Side-chain edits in a minibinder against a putative pterin-4-alpha-carbinolamine dehydratase

Target, a putative pterin-4-alpha-carbinolamine dehydratase from Actinomycetota: MTESSTPDPQRTLSNDEIAQQDLPGWARLAGGLFARFETGDFQTGLELVSAFGAAAEEAGHHPDLVLTYPALEVKLVSHDVGGITSRDIQLAQAFNGLAKVHSVSAAPAALAEVELALDTPDHEKIAPFWAAVLDYEQDGDELVDPSGRGPTMWFQKRDSEDAEASQRFHLDVWVSPDVAQDRISAATAAGGTVVDESQAPSFVVLADADGNKACICTSLDRAGTGS

Starting minibinder, 85 residues: GSPSIEASIVDDNTVRVKVGDKVVDLDASRPVTVVVRLDGVIVVVSARRTNLDEDAEDVEFKLLFIIIKNGQITYREVTLKQKKQ

The two are predicted to dock like this:
Amino acid sequence: MTESSTPDPQRTLSNDEIAQQDLPGWARLAGGLFARFETGDFQTGLELVSAFGAAAEEAGHHPDLVLTYPALEVKLVSHDVGGITSRDIQLAQAFNGLAKVHSVSAAPAALAEVELALDTPDHEKIAPFWAAVLDYEQDGDELVDPSGRGPTMWFQKRDSEDAEASQRFHLDVWVSPDVAQDRISAATAAGGTVVDESQAPSFVVLADADGNKACICTSLDRAGTGS
Amino acid sequence: GSPSIEASIVDDNTVRVKVGDKVVDLDASRPVTVVVRLDGVIVVVSARRTNLDEDAEDVEFKLLFIIIKNGQITYREVTLKQKKQ
């Protein structure tokens, strides 16, 4: 029988620590720990939601759930500390056990999360404007959608004296490490180019035919900086 | 201590679960989940019949017990198999 750990429930885990957990089917993305369970029909999804709900209520820790006809997507994060804790890990493991009983498979390759990055010499001068336009809340140095539907916006420091006609916005597309190379290959096959892979596997910078850049990001080898 | 947990087959679609002194019969023709509450311990039980072929000579059920005590979560998996009645 698998034994659970009893570490500090308030301590945030590093991405390396998360990667060492026995969590098949889950991916650490920008906003949390995610899984996609391919339920196949809505009744199976409702049954799995009911099982996940029972476990979550009794554990005192709760996921975000998105149920659609073919699938149940799950997000876990410890909002009180702003990161992934043992509470998230334990519940993800319980959910894997429940999915197994329900004969439902996970599809981690289908998971992705998008963030919006904006280059600025001073984010404090422009963040109020973007928060107002998006109706977002400030969470540290980021702007977040309180409904959880829109992409988080973060600010990348860039010197204003680099004011050439260049892209200031780019997308960070977070994917599971297992699919990052396939995503990059698909983008280059569709006419893109690899601009910078010096920070792989943390991120790879791609560009379209017009030079517009985007990053494919993973949780691996992170030192706390994304592009 | 941890409560005793026992499971047995009642009929082709029903499993009986004993958790401590509590007994629950579950219709597991589709996946079913119940919560059994004891003094100081909660057990979430999920069960289903796994072999759905009407021609099969055996019935098989898979169960998961999620045991929650003092903020700790442990798991116990059980498979039951029996010839059809």

The site lay mainly on two helical stretches of the target, Gln43 to Ala59 and Gln90 to His102. The binder's strands covered a nonpolar patch that included target Ala94, Leu98 and Val101, while binder Arg30, Arg37 and Glu77 formed salt bridges with target Glu47, Glu58 and Lys100, respectively. All structures and binding changes described here were computed, not measured. Each candidate was made from the incumbent, the best design up to that point.

Introducing Thr33Tyr + Val35Lys gave a large predicted loss of binding. Binder Thr33 had rested against target Ala51, and binder Val35 against target Glu58, but the candidate could not be placed reliably. Lysine might seem a natural partner for glutamate, yet either longer side chain may have crowded the helix.

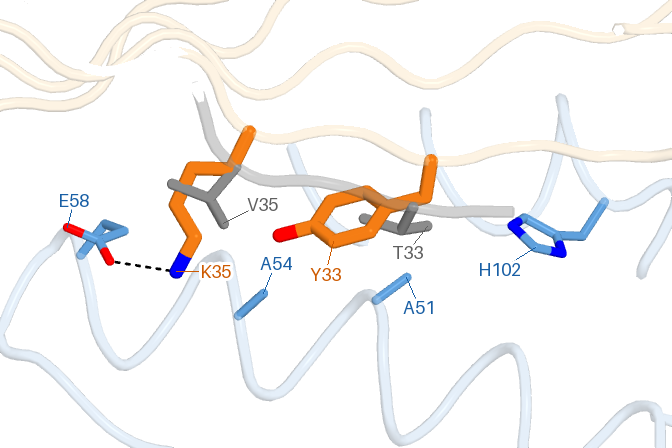
Thr33Tyr + Val35Lys, with old side chains in gray, new ones in orange, and target Ala51, Ala54, Glu58 and His102 in blue. In every panel, a dashed line is a polar contact in that particular model; the text goes by what most predictions agree on, which may be fewer bonds.

Carrying Arg30Gln, the binder was predicted to engage the target far less readily. The loop arginine had touched target Gln43 and paired with target Glu47, and without it no dependable complex emerged. Glutamine is shorter and neutral, suggesting that reach and positive charge mattered here.

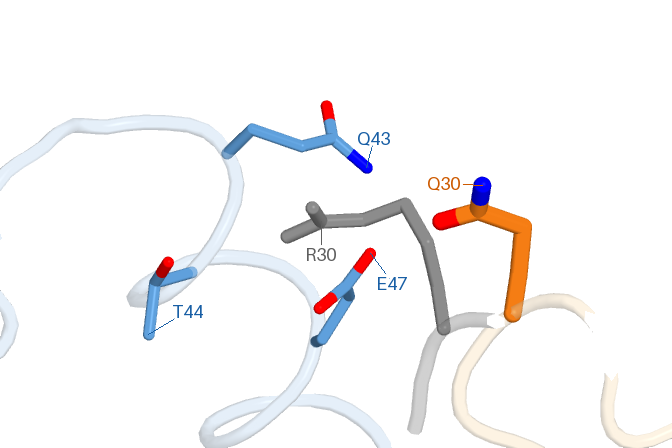
Arg30Gln beside target Gln43, Thr44 and Glu47.

In the Tyr75Leu + Glu77Ser candidate, the modelled interaction was greatly strengthened, and it became the incumbent. On strand 7, Leu75 kept the tyrosine's packing against target Gln93 and Ala94 without its hydrogen bonds to the target backbone. Ser77 gave up the salt bridge to target Lys100 and found no lasting partner. Binder Ile73 gained a backbone hydrogen bond to target Gln90, while binder Arg30 and Ser46 lost contact with target Gln43 and His102, respectively. Smaller side chains may have let the strand settle better, though neither edit was tested alone.

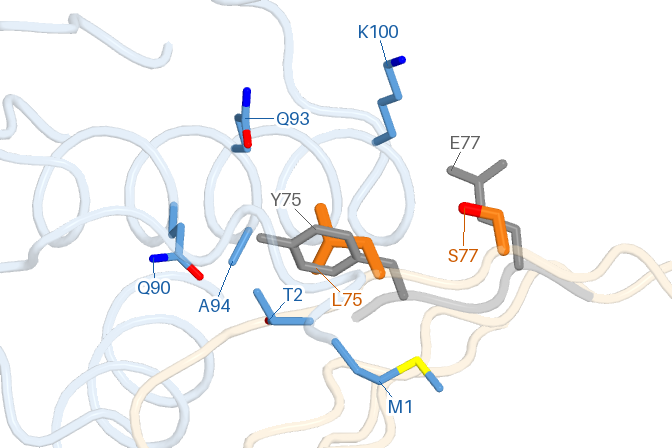
Tyr75Leu + Glu77Ser with target residues including Gln90, Gln93, Ala94 and Lys100.

Judged against the incumbent, the Lys62Leu candidate's predicted hold was firmer, and the edit was kept. The lysine on strand 6 had only grazed target Val101. Leucine packed against target Lys100 and Val101, and binder Ser46 now met that valine too. The edit probably extended the nonpolar contact and removed a positive charge from beside the target's lysine.

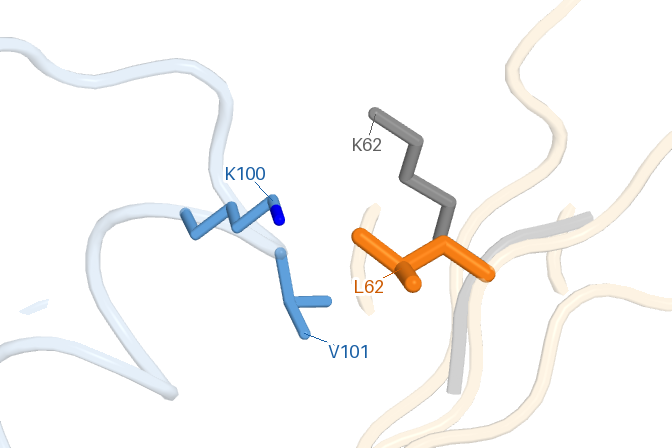
Lys62Leu beside target Lys100 and Val101.

Adding Ala47Glu + Leu62Phe caused a large loss of computed binding. Binder Ala47, on strand 5, had scarcely reached target Val101, whereas binder Leu62 had lain against target Lys100 and Val101. The candidate had no reliable placement, so a poorly accommodated charge and an oversized ring both remained possible causes.

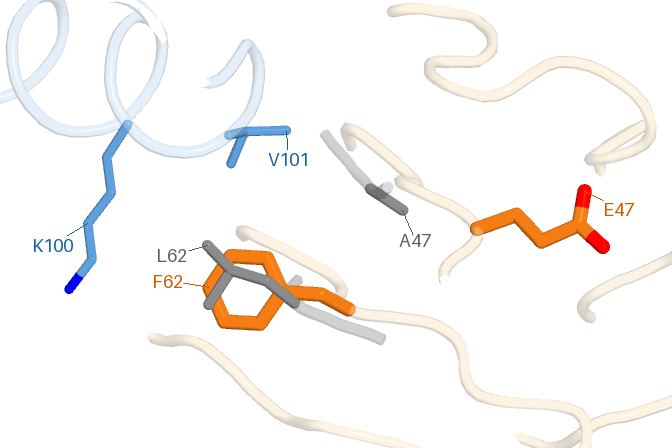
Ala47Glu + Leu62Phe near target Lys100 and Val101.

With Ser46Asp + Ile66Ala, the binder was expected to bind far less readily. Binder Ser46 had contacted target Val101, and binder Ile66 had covered target Ala94 and Leu98. No convincing complex formed. A carboxylate beside this nonpolar patch would be costly to bury, and alanine could leave a cavity over it; either might account for the loss.

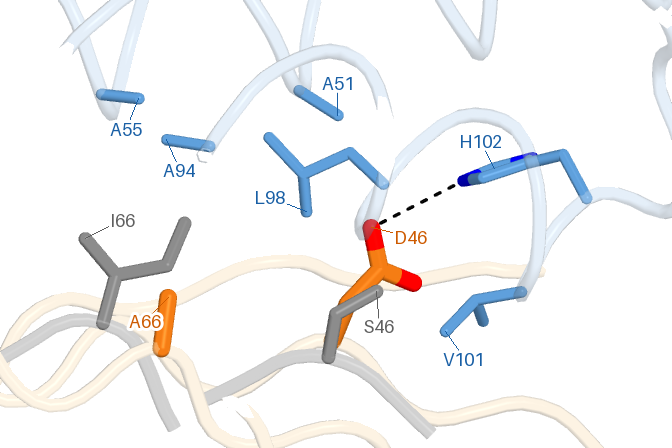
Ser46Asp + Ile66Ala with target residues including Ala94, Leu98, Val101 and His102.

In the Leu75Lys candidate, the predicted interaction was greatly weakened. Lysine still lay against target Gln93 and added a hydrogen bond to its backbone, but no longer covered target Ala94. Binder Val44 also lost contact with target Glu58. Nonpolar packing at position 75 appeared to be worth more than the added hydrogen bond.

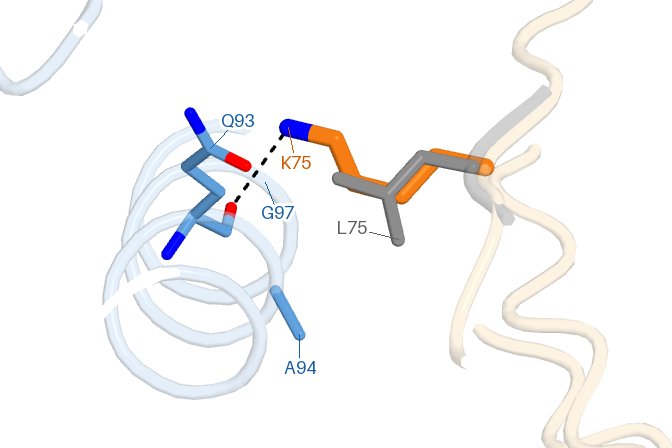
Leu75Lys beside target Gln93, Ala94 and Gly97.

Relative to the incumbent, Pro31Leu + Ile73His had a far looser modelled hold. Binder Pro31 had leaned on target His102, and binder Ile73 on target Gln90 and Leu91. The candidate's position was uncertain. Removing proline may have loosened its loop, or the more polar histidine may have suited the target's leucine poorly.

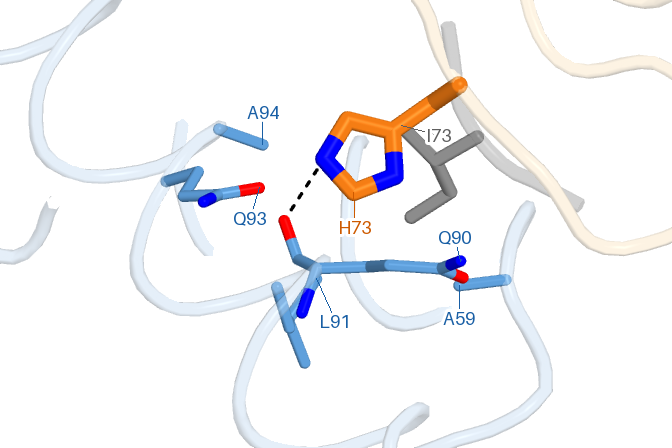
Ile73His with target Ala59, Gln90, Leu91, Gln93 and Ala94.

Introducing Ile42Trp + Arg48Trp led to a large predicted loss of binding. On strand 5, Ile42 had packed against target Glu58, while binder Arg48 had hydrogen-bonded to target Ser103 and the backbone of target Val101. With no trustworthy complex, the cost of added bulk could not be separated from that of losing arginine's bonds.

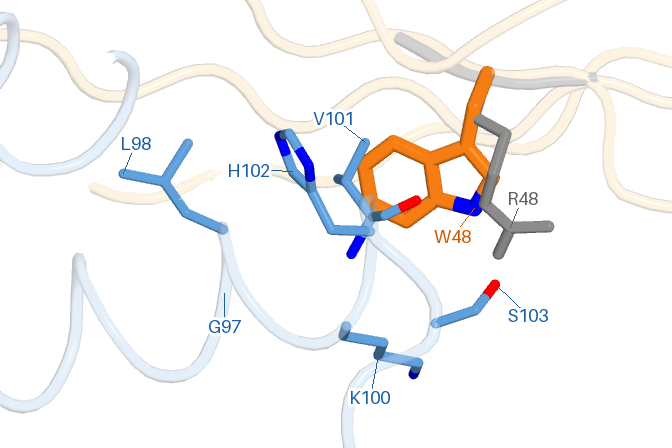
Arg48Trp, with the candidate laid onto the earlier design's pose, near target Gly97, Leu98 and Lys100 to Ser103.

Bearing Thr33Val + Ala47Phe, the binder was predicted to bind far less readily. Binder Val33 still met target Ala51, and binder Phe47 hardly touched target Val101. The losses lay elsewhere: binder Arg30 lost its salt bridge to target Glu47, and binder Pro31 and Ser46 parted from target His102 and Val101, respectively. One or both edits may have shifted how the sheet and loop sat.

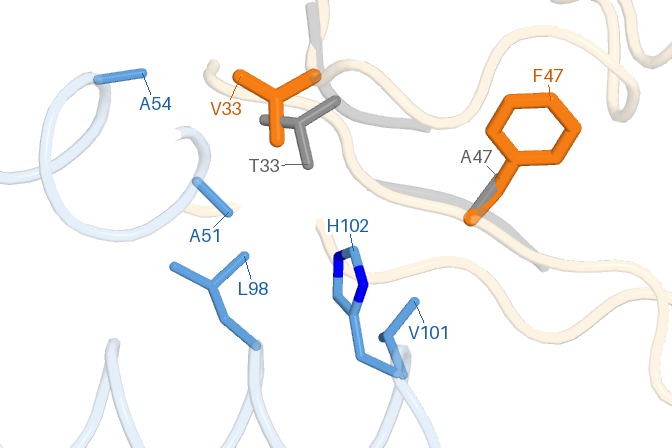
Thr33Val + Ala47Phe with target Ala51, Ala54, Leu98, Val101 and His102.

In the Ala47Tyr candidate, the computed interaction was much weakened. Tyrosine, like alanine, only brushed target Val101, so the contacts did not explain the result. Side chains alternate sides along a strand, and since binder positions 46 and 48 faced the target, position 47 may have pointed into the binder. Limited room there would fit the losses in the candidates carrying glutamate, phenylalanine and tyrosine.

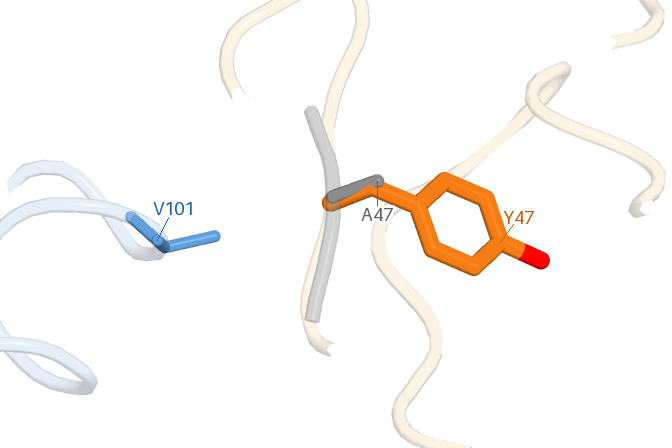
Ala47Tyr near target Val101.

Compared with the incumbent, Ile66Lys + Ile73Leu had a much looser predicted hold. The two isoleucines had covered target Ala94 and Leu98, and target Gln90 and Leu91, respectively. The candidate found no dependable binding position. Burying a charge at binder position 66 seemed the likelier cause, although this pair alone could not establish it.

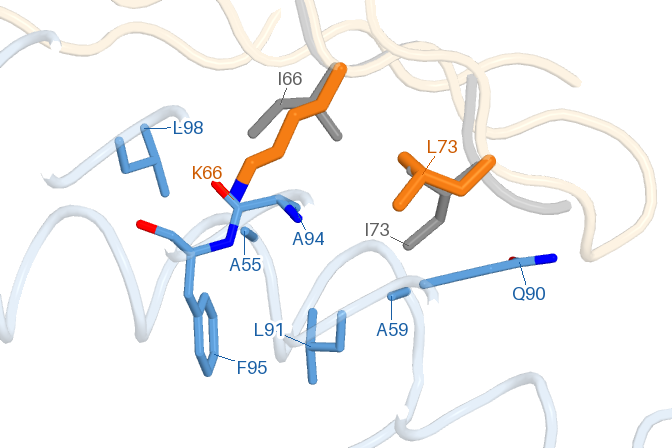
Ile66Lys + Ile73Leu, laid onto the earlier design's pose, with target residues including Gln90, Leu91, Ala94 and Leu98.

Making Ile73Leu alone left predicted binding about the same, and the incumbent stayed. Leucine kept the packing against target Gln90 and Leu91 and the backbone hydrogen bond to that glutamine, and also reached target Ala59. This tolerance pointed to Ile66Lys as the damaging edit in the preceding pair.

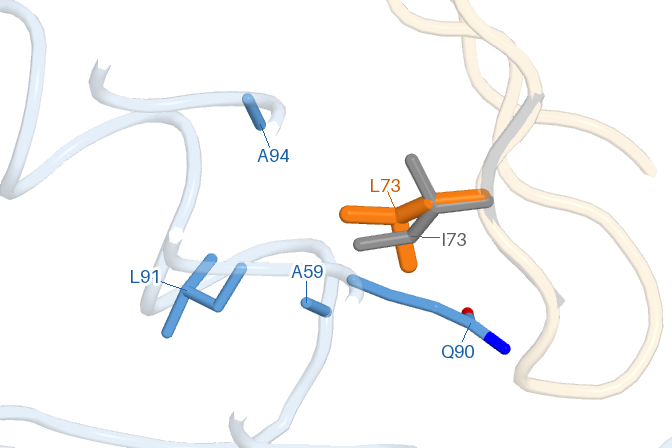
Ile73Leu beside target Ala59, Gln90, Leu91 and Ala94.

With Arg48Trp alone, the binder was expected to bind less readily. Tryptophan spread over target Val101, His102 and Ser103 but lacked arginine's hydrogen bonds, and binder Ile73 lost contact with target Leu91. The end of this helix seemed to prefer arginine's polar tip to an aromatic face. The loss was smaller than with Ile42Trp + Arg48Trp, suggesting that Ile42Trp had carried its own cost.

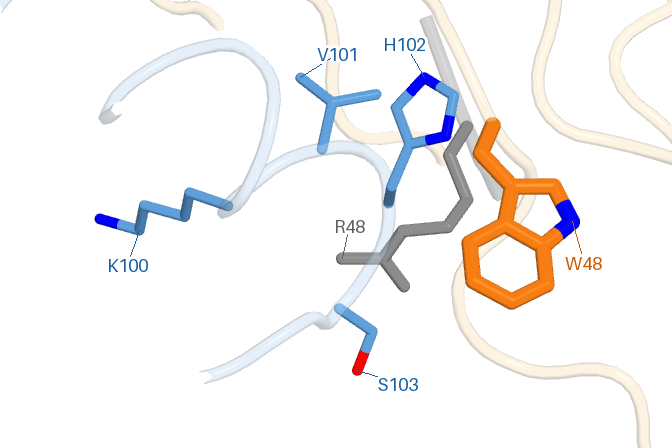
Arg48Trp beside target Lys100, Val101, His102 and Ser103.

In the Ile42Ser + Ser46Ala candidate, the modelled interaction was strengthened, and both edits were carried forward. Binder Ser42 stayed against target Glu58 and added a hydrogen bond to it, while binder Ala46 kept the contact with target Val101. Each plausibly matched its partner better, a hydroxyl beside an acid and a methyl beside a valine, but their contributions were not separated.

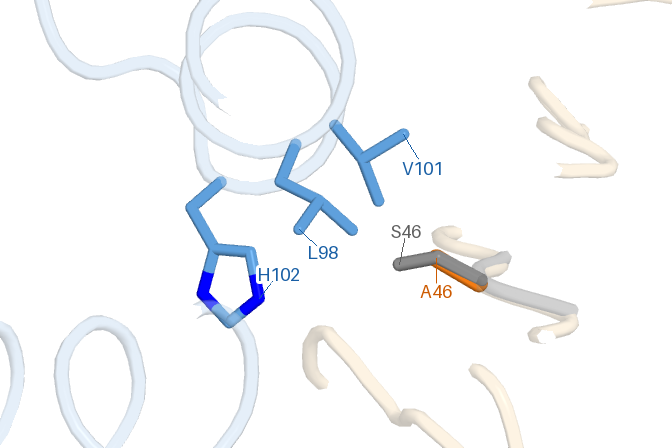
Ser46Ala beside target Leu98, Val101 and His102.

Judged against the new incumbent, the predicted hold of Asn13Tyr + Gly20Asp was about as firm as before, and the edits were not kept. Both positions lay in binder loops that made no lasting contact with the target before or after, consistent with the lack of effect.

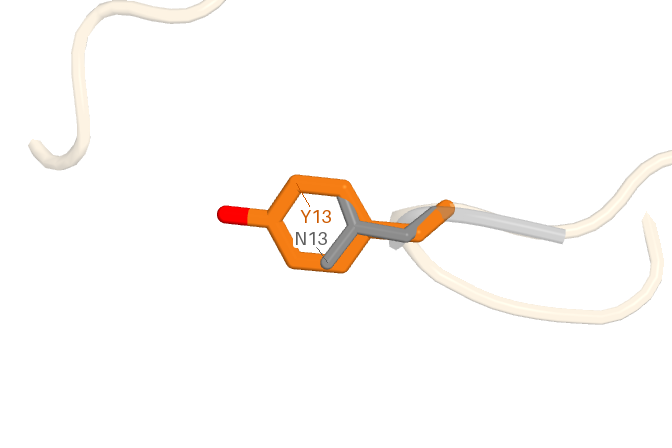
Asn13Tyr, with no target residue close enough to be drawn.

The best design overall carried Ile42Ser + Ser46Ala + Lys62Leu + Tyr75Leu + Glu77Ser. It had a confidently modelled interface and was predicted to bind far better than the start.

Its sequence was: GSPSIEASIVDDNTVRVKVGDKVVDLDASRPVTVVVRLDGVSVVVAARRTNLDEDAEDVEFLLLFIIIKNGQITLRSVTLKQKKQ

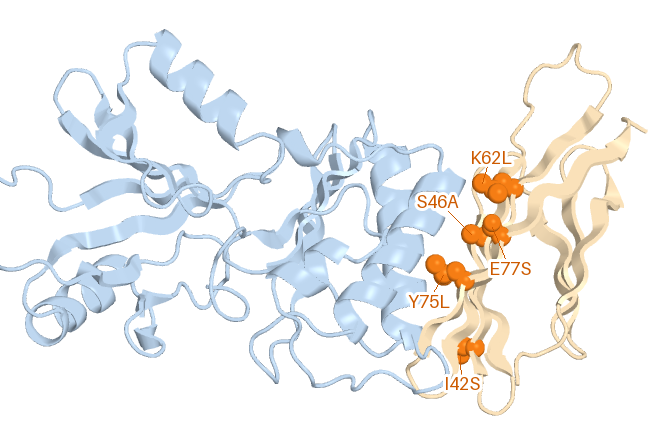
The final complex, with the target in pale blue, the binder in pale orange, and side chains that differ from the start as orange spheres.

Against this target, the predictions favored aliphatic side chains along the helix running from Gln90 to Val101: leucine at binder positions 62 and 75, isoleucine at 66, and either at 73. Binder Leu64 shared this surface but was never varied. Polar contacts bordered it, with binder Arg30 pairing with target Glu47, binder Arg48 bonding to the helix end and target Ser103, and binder Ser42 and the untested Arg37 engaging target Glu58. Small residues were preferred at binder positions 42, 46 and 47, and the salt bridge from position 77 appeared dispensable.

The predictions argued against lysine at binder positions 62, 66 or 75, against replacing Arg30 or Arg48, and against a large side chain at 47. On the weaker evidence of paired edits, they also discouraged extra bulk at 33, 35, 42 or 62, aspartate at 46, histidine at 73 and removal of the binder's Pro31.